# A nanobody against a helical face of glycine–tRNA ligase

Let's begin with the surface our nanobody covers. It belongs to glycine–tRNA ligase from a Desulfobacterales bacterium, and it is built from helices, with charged side chains standing among small and oily ones. The structures and binding effects we discuss are all computed rather than measured, so any of them may be mistaken.

Here is the target, possibly just one domain of the enzyme: MADTDLLFKFFDSYEAEAKRVTGEGLILPAYDYVLKCSHTFNVLDARGAISVTERTGFISRVRNLARLVAQGYLKQREEMDYPLKSKAAACEKE

And here is the starting nanobody: QVQLQESGGGLVQAGGSLRLSCAASGRAFFVYNMGWFRQAPGKEREFVAAIDYLGDSTNYADSVKGRFTISRDNAKNTVYLQMNSLKPEDTAVYYCAASLYSTRSRRYDYWGQGTQVTVSS

Predicted structure:
């Protein structure tokens, strides 16, 4: 059973890393870190470690990260014509 | 990575207004949460305002709420602090700060050199 305090630190680190790699233009790794944030939140929430008041804040943080990465993905799609199946699930161009 | 430069400070009479600017240089300003802090002589540095990297969420210290407004312009790599209804107790050096981390973590890794704001009676 993972320590609740450690899971909160993981969430913060995953969020910061998602932003860092987004700033470098690395959209596929960025989406992976967004998924890690979402999963970590779900585990914390399922364990009752997040109050009702806190829950809205965590959901907003994950949603904001997803929006940031999606905007980067859409920009890549507009610039590129690639039908490739990529390594990341977030790439809608496949 | 990001370098921050404040400007717009100066002397103003009580009740007046000032707008501070913080210009960022370096990579990827658009991913940083930004904050303003201030330090009066003989006091500890205190939080003033923060804005998230998307510009969607803002927070203010109780002492400035309703009088100060933080905003950002990612196209210009700049964050602003509009200060209205200034009081002598607002006199301080104002610092711009940046972080990849949530403001809850209280971690700001990058800081400007500060700009002096003096409010006279």
């Amino acid at each position: 059973m993972a320590d609740t305090d450690l899971l909160f630190k993981f969430f913060d680190s995953y969020e910061a890393e998602a932003k860092r790699v987004t700033g470098e233009g690395l959209i596929l790794p960025a989406y992976d870190y967004v998924l890690k944030c979402s999963h970590t939140f779900n585990v914390l929430d399922a364990r009752g470690a997040i109050s009702v008041t806190e829950r809205t804040g965590f959901i907003s943080r994950v949603r904001n990260l997803a929006r940031l990465v999606a905007q980067g993905y859409l920009k890549q799609r507009e610039e590129m014509d690639y039908p490739l199946k990529s390594k990341a699930a977030a790439c809608e161009k496949e | 990575q990001v370098q921050l430069q404040e400007s717009g400070g100066g002397l103003v009479q009580a009740g007046g207004s000032l707008r501070l600017s913080c210009a960022a240089s370096g990579r990827a300003f658009f991913v940083y949460n930004m904050g303003w802090f201030r330090q009066a002589p003989g006091k500890e540095r205190e939080f003033v305002a923060a804005i998230d990297y998307l510009g969607d969420s803002t927070n203010y210290a109780d002492s400035v709420k309703g009088r100060f407004t933080i905003s950002r312009d990612n196209a210009k790599n700049t964050v602003y602090l509009q200060m209205n209804s200034l009081k002598p107790e607002d006199t301080a050096v104002y610092y711009c700060a940046a972080s990849l981390y949530s403001t809850r973590s209280r971690r700001y890794d990058y800081w400007g050199q500060g700009t002096q704001v003096t409010v006279s009676s």

We number each chain sequentially, without an antibody scheme. In the binder's CDR1, A28 rests on target G23, F30 on T22 and L68, and V31 on K19. In CDR2, Y53 meets target K19, N64 and L68, while L54 touches N64. In CDR3, L100 and Y101 cover target D12, A16, K19 and R20 between them.

Each trial changes the best binder so far, which we call the working design. Substitutions always refer to the binder.

## 1. V31P

V31, in CDR1, leans on target K19 and makes a backbone hydrogen bond to it. Per the model, V31P probably impairs recognition of the target. Proline keeps both interactions, so the contacts don't explain the loss, though its rigid ring may strain the loop. We keep valine.

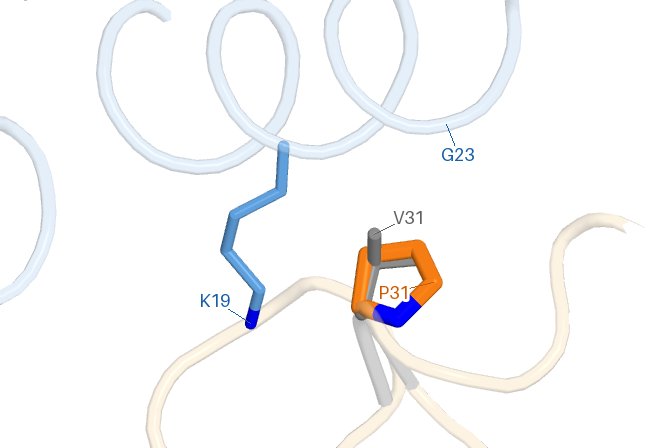
V31P beside target K19 and G23, with the old side chain gray, the new one orange and target residues blue. Dashes in these pictures mark polar contacts in a single prediction; some don't hold up in repeat predictions, and the text doesn't count them.

## 2. F30V and Y101D

F30 lies against target T22 and L68, and Y101 against D12 and A16. Predicted binding after F30V and Y101D is far worse than that of the working design. The binder can no longer be placed reliably. Two aromatic rings are gone, and an acid may now face target D12, but we can't apportion the blame. Neither substitution stays.

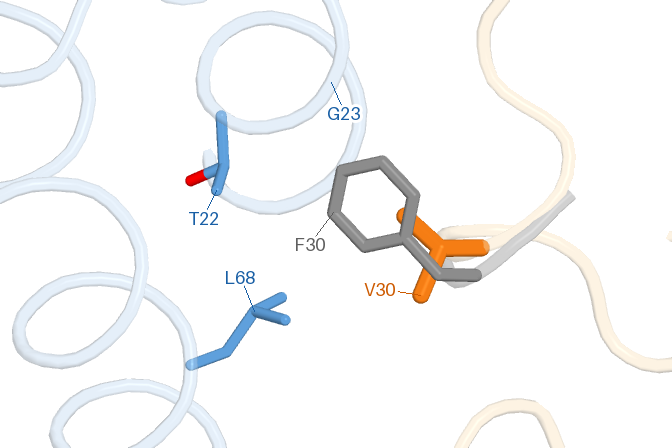
F30V with target T22, G23 and L68.

## 3. Y101F

Now Y101, over target D12 and A16, loses only its hydroxyl. Once Y101F is introduced, the modelled interaction persists essentially unaltered. Phenylalanine covers the same residues, suggesting that the hydroxyl is dispensable. With nothing gained, tyrosine stays.

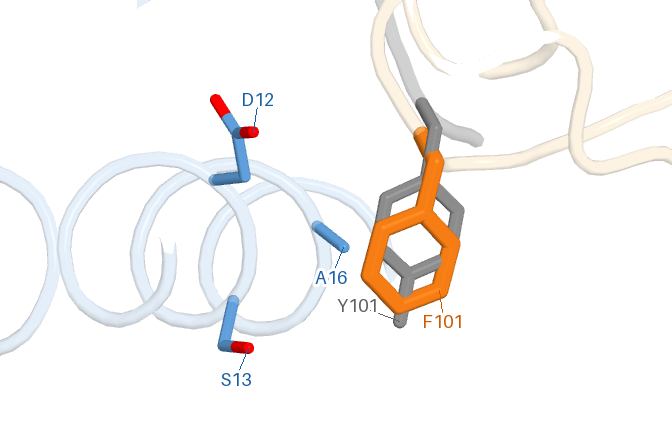
Y101F with target D12, S13 and A16.

## 4. R27G and L100N

R27, in CDR1, only grazes target G23 and E24. L100 nestles among A16, K19 and R20, with a backbone hydrogen bond to K19. If R27G and L100N are made, the binder is expected to bind much worse. No dependable binding arrangement emerges. A polar amide may poorly replace leucine against the alanine and the hydrocarbon stems of lysine and arginine, but glycine could also loosen CDR1. We discard both.

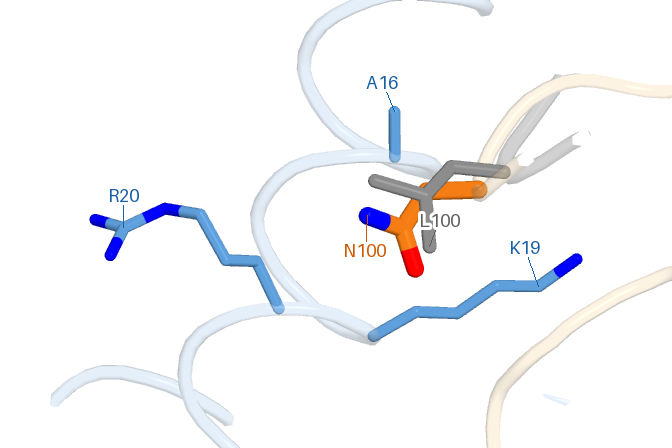
L100N with target A16, K19 and R20.

## 5. L54F

L54, in CDR2, touches only target N64. In the L54F variant, the predicted interaction is strengthened. Phenylalanine keeps N64 and reaches R67 and L68 as well. Its broad ring probably buries more of this helix, where a leucine and an arginine stem offer nonpolar surface. This becomes the working design.

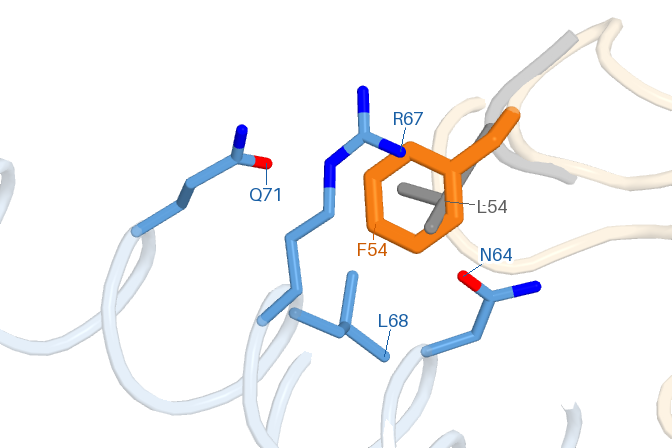
L54F with target N64, R67, L68 and Q71.

## 6. F30W and D56E

In the working design, F30 touches just target L68, and D56, in CDR2, forms a salt bridge with R67. Per the model, F30W with D56E probably enhances recognition.

Tryptophan spreads across target T22, L68, Q71, G72 and K75, and glutamate keeps the salt bridge. Binder Y53 gains side-chain contact with N64 and a hydrogen bond to the L65 backbone, while V31 loses its hydrogen bond to K19. Wider coverage or a longer acid could each help; this trial can't separate them. We carry both forward.

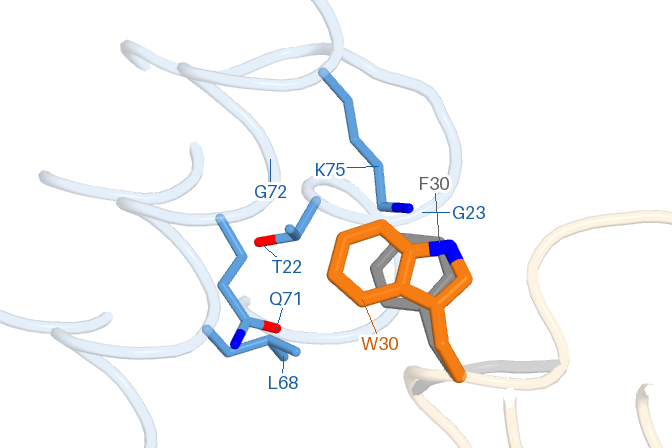
F30W with target T22, L68, Q71, G72 and K75.

## 7. F54W

F54 now lies along target N64, R67, L68 and Q71. Computed binding after F54W is on par with that of the working design. Tryptophan covers the same stretch and adds a hydrogen bond to the N64 backbone, with no evident benefit. Phenylalanine seems large enough already, and we keep it.

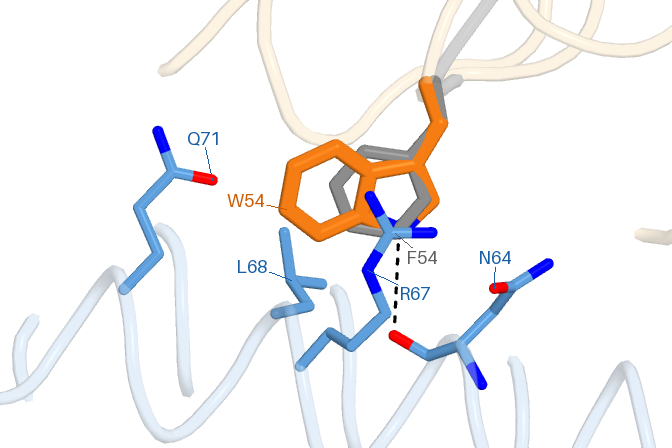
F54W with target N64, R67, L68 and Q71.

## 8. W30F and T103S

W30 spans target T22, L68, Q71, G72 and K75, while T103, in CDR3, has no lasting contact. Once W30F and T103S are introduced, the predicted interaction remains about the same.

Phenylalanine retreats to L68, serine stays clear of the target, and binder V31 regains its hydrogen bond to K19. Perhaps that bond compensates, or perhaps tryptophan's reach adds little. Either way, we shouldn't credit the earlier gain to tryptophan alone. The working design stands.

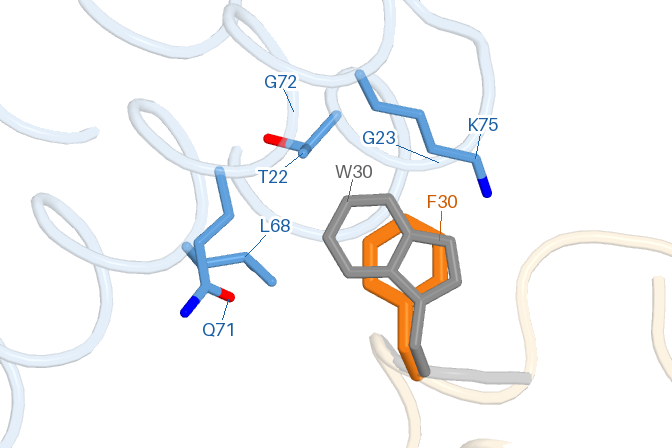
W30F with target T22, L68, Q71, G72 and K75.

## 9. Y101L

Y101 now rests on target A16 alone. If Y101L is made, the binder is expected to bind worse. Leucine merely brushes A16 and K19. Since phenylalanine served earlier, a flat ring probably covers the small alanine better than a shorter, branched chain does. Tyrosine stays.

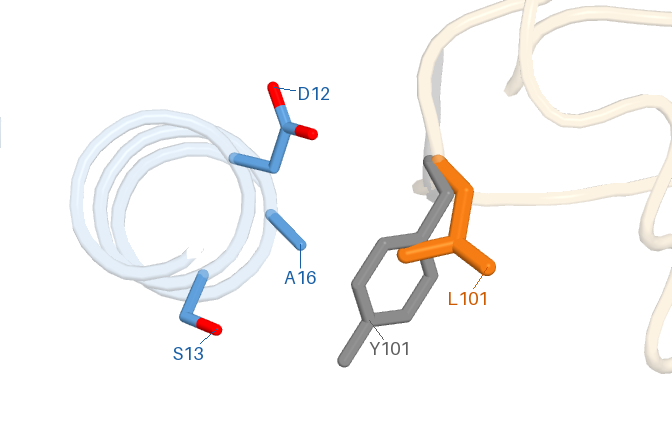
Y101L with target D12, S13 and A16.

## 10. S99E

S99, in CDR3, makes only glancing contact with target K19. In the S99E variant, the modelled interaction is greatly weakened. Glutamate forms no salt bridge with that lysine and still just skims it. Elsewhere, binder Y53 loses its hold on N64 and the L65 backbone, and F54 loses Q71. The larger, charged side chain may disturb how the loops sit. We keep serine.

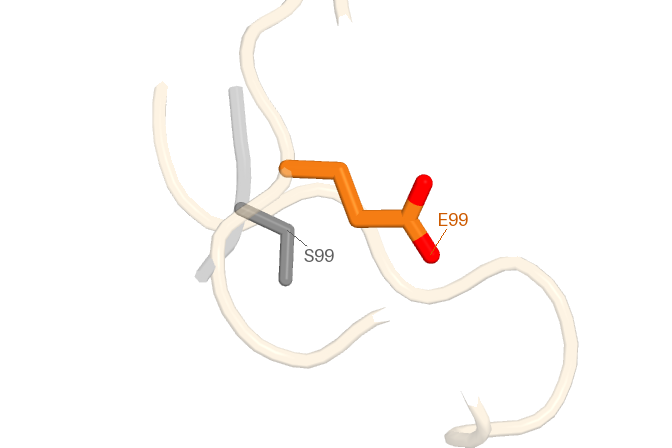
S99E, with no target residue close enough to be drawn.

## 11. E56M and L100F

E56 pairs with target R67, and L100 sits among A16, K19 and R20. Per the model, E56M with L100F probably impairs recognition severely. Methionine makes no stable contact, while phenylalanine retains leucine's contacts. Binder V31 picks up G23, and F54 loses Q71. The missing salt bridge is a natural suspect, but extra bulk at position 100 could also shift the binder. Both are dropped.

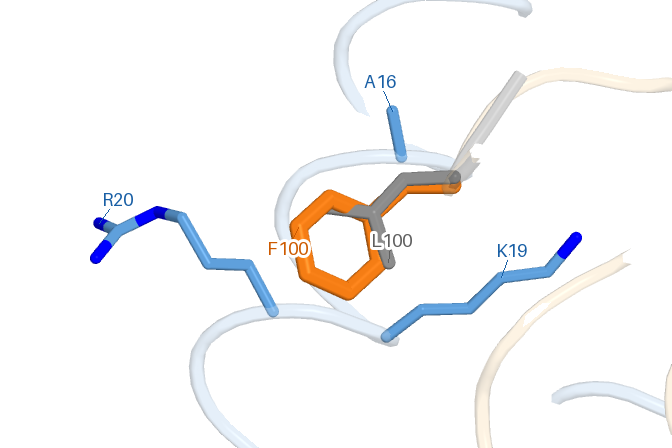
L100F with target A16, K19 and R20.

## 12. S102K

S102, in CDR3, lies at the fringe of target E15 and R61. Predicted binding after S102K is comparable to that of the working design. Lysine forms a salt bridge with D12, but also presses against the positively charged R61. Attraction and repulsion may cancel, and serine stays.

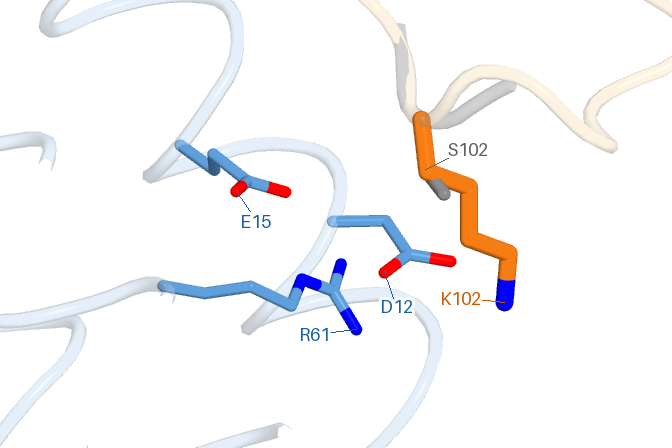
S102K with target D12, E15 and R61.

## 13. V31R and F54W

V31 touches target K19 and L68, and F54 follows the helix from N64 to Q71. Once V31R and F54W are introduced, the computed interaction weakens sharply. The model finds no trustworthy placement for the binder. Because F54W alone was tolerated, suspicion falls on arginine, which brings bulk and positive charge near K19. We keep neither.

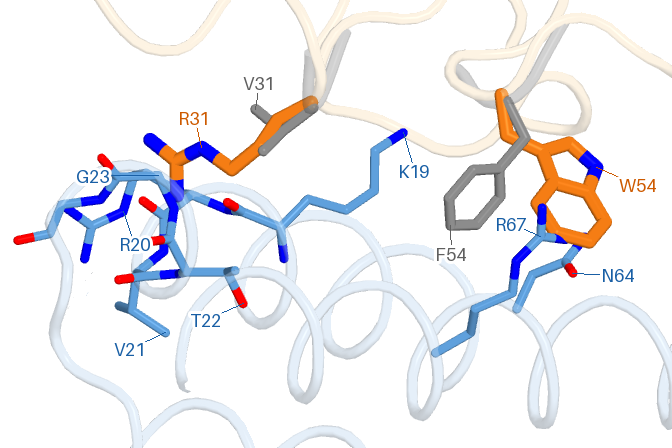
V31R and F54W laid onto the earlier design's pose, with target K19 through E24, N64 and R67.

## 14. L100E and Y101K

Together, L100 and Y101 cover target A16, with the leucine also meeting K19 and R20. If L100E and Y101K are made, the binder is expected to bind far worse. Its position on the target becomes uncertain. You might expect these charges to find partners in K19, R20 and D12, but this patch seems to prefer nonpolar cover. The pair is set aside.

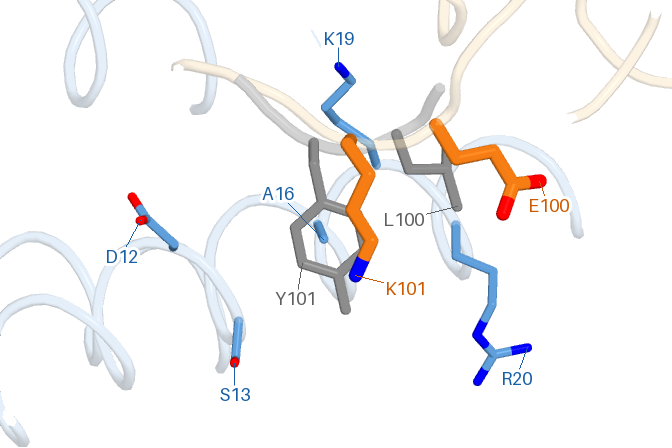
L100E and Y101K with target D12, A16, K19 and R20.

## 15. R27P

R27 has no persistent target contact in the working design. In the R27P variant, the predicted interaction is preserved. Proline makes no lasting contact either, and the loop apparently accepts its rigidity here. Arginine remains.

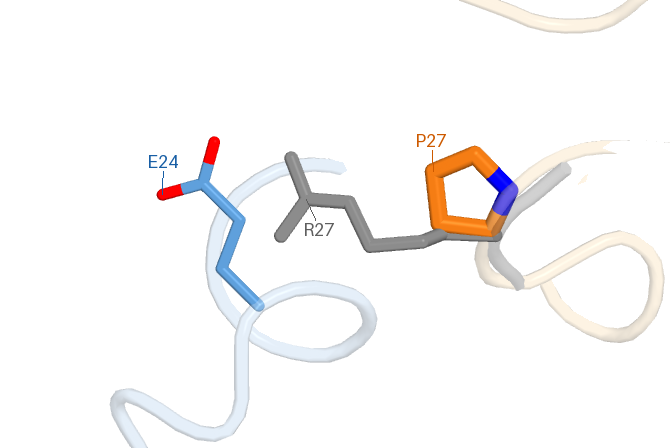
R27P with target E24.

## 16. Y101N

We return to Y101 and its contact with target A16. Per the model, Y101N probably impairs recognition. Asparagine, like leucine, only skims A16 and K19. A polar and an oily replacement both fall short, which points to the ring's size and shape. We keep tyrosine.

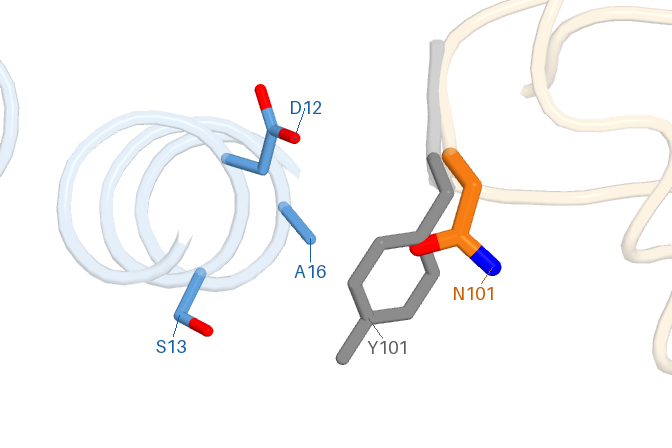
Y101N with target D12, S13 and A16.

## 17. R27D

Next we reverse the charge of R27, which holds nothing on the target. Modelled binding after R27D is level with that of the working design. Aspartate also stays unengaged, so charge here probably matters little. We leave arginine in place.

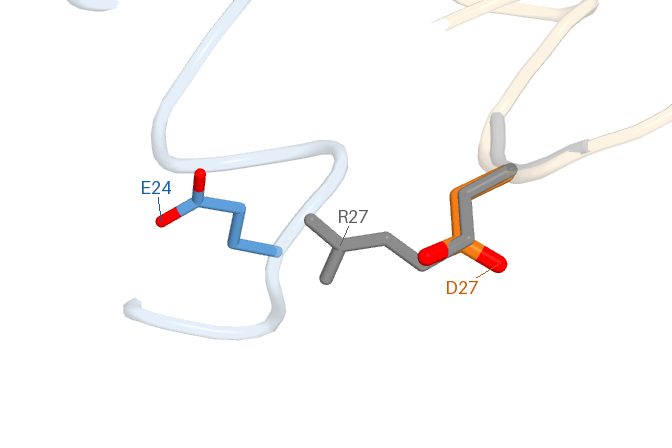
R27D with target E24.

## 18. F54L

F54 contacts target N64, R67, L68 and Q71, and we restore the original leucine. Once F54L is introduced, the predicted interaction weakens. Leucine reaches only N64, supporting the idea that an aromatic ring helps by covering more of the helix. Phenylalanine stays.

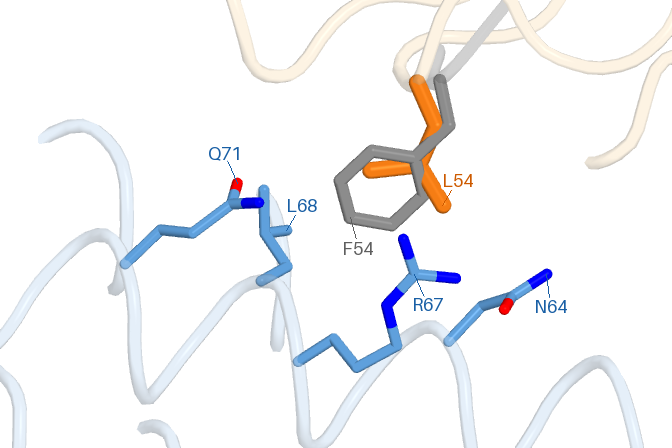
F54L with target N64, R67, L68 and Q71.

## 19. A28G and V31R

A28 sits against target G23, and V31 against K19 and L68. If A28G and V31R are made, the binder is expected to bind much worse.

Glycine loses its contact. Arginine hydrogen-bonds to the backbone of K19 and R20 and touches G23, but leaves L68. Binder W30 loses Q71 and G72, although E56 gains a hydrogen bond to N64. Arginine may be displacing CDR1, though it is never tested alone and glycine could contribute. Neither is retained.

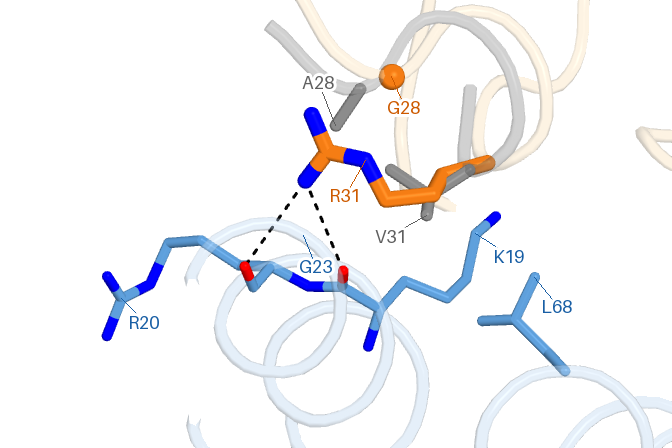
A28G and V31R with target K19, R20, G23 and L68.

## What this target wants from a binder

The best design comes from trial 6 and carries F30W, L54F and D56E. It is predicted to bind far better than the start, with moderate confidence in the modelled interface.

Here is its sequence: QVQLQESGGGLVQAGGSLRLSCAASGRAFWVYNMGWFRQAPGKEREFVAAIDYFGESTNYADSVKGRFTISRDNAKNTVYLQMNSLKPEDTAVYYCAASLYSTRSRRYDYWGQGTQVTVSS

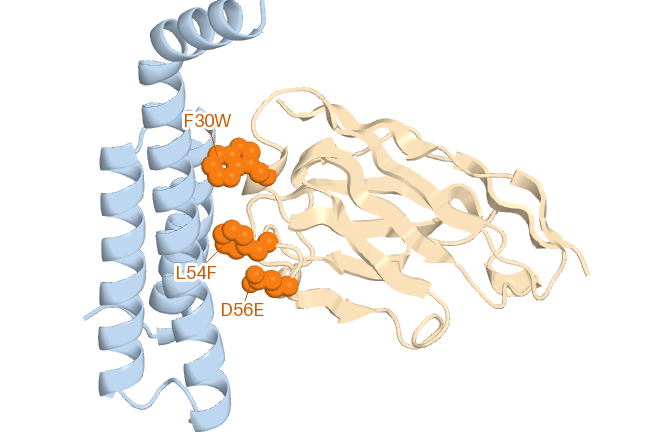
The final complex, with the target pale blue, the binder pale orange and side chains that differ from the start as orange spheres.

The predictions favor aromatic cover on these helices. The clearest case is binder position 54, where phenylalanine or tryptophan spans target N64, R67, L68 and Q71. Position 101 suits tyrosine or phenylalanine over A16, and position 30 appears to accept tryptophan or phenylalanine against L68. Y53 bridges K19 and L68, but is never varied.

Around those rings, the predictions favor keeping valine at 31 and a small serine at 99. They also lean toward alanine at 28, leucine at 100 and an acid at 56 facing R67, though that evidence comes from paired substitutions. Position 27 is permissive, and lysine at 102 brings no predicted gain.

What they disfavor is replacing the rings at 54 and 101 with smaller side chains, putting proline or probably arginine at 31, and adding charge across 99 to 101. This target displays many charges, but in the predictions it mostly rewards a close, nonpolar fit between them.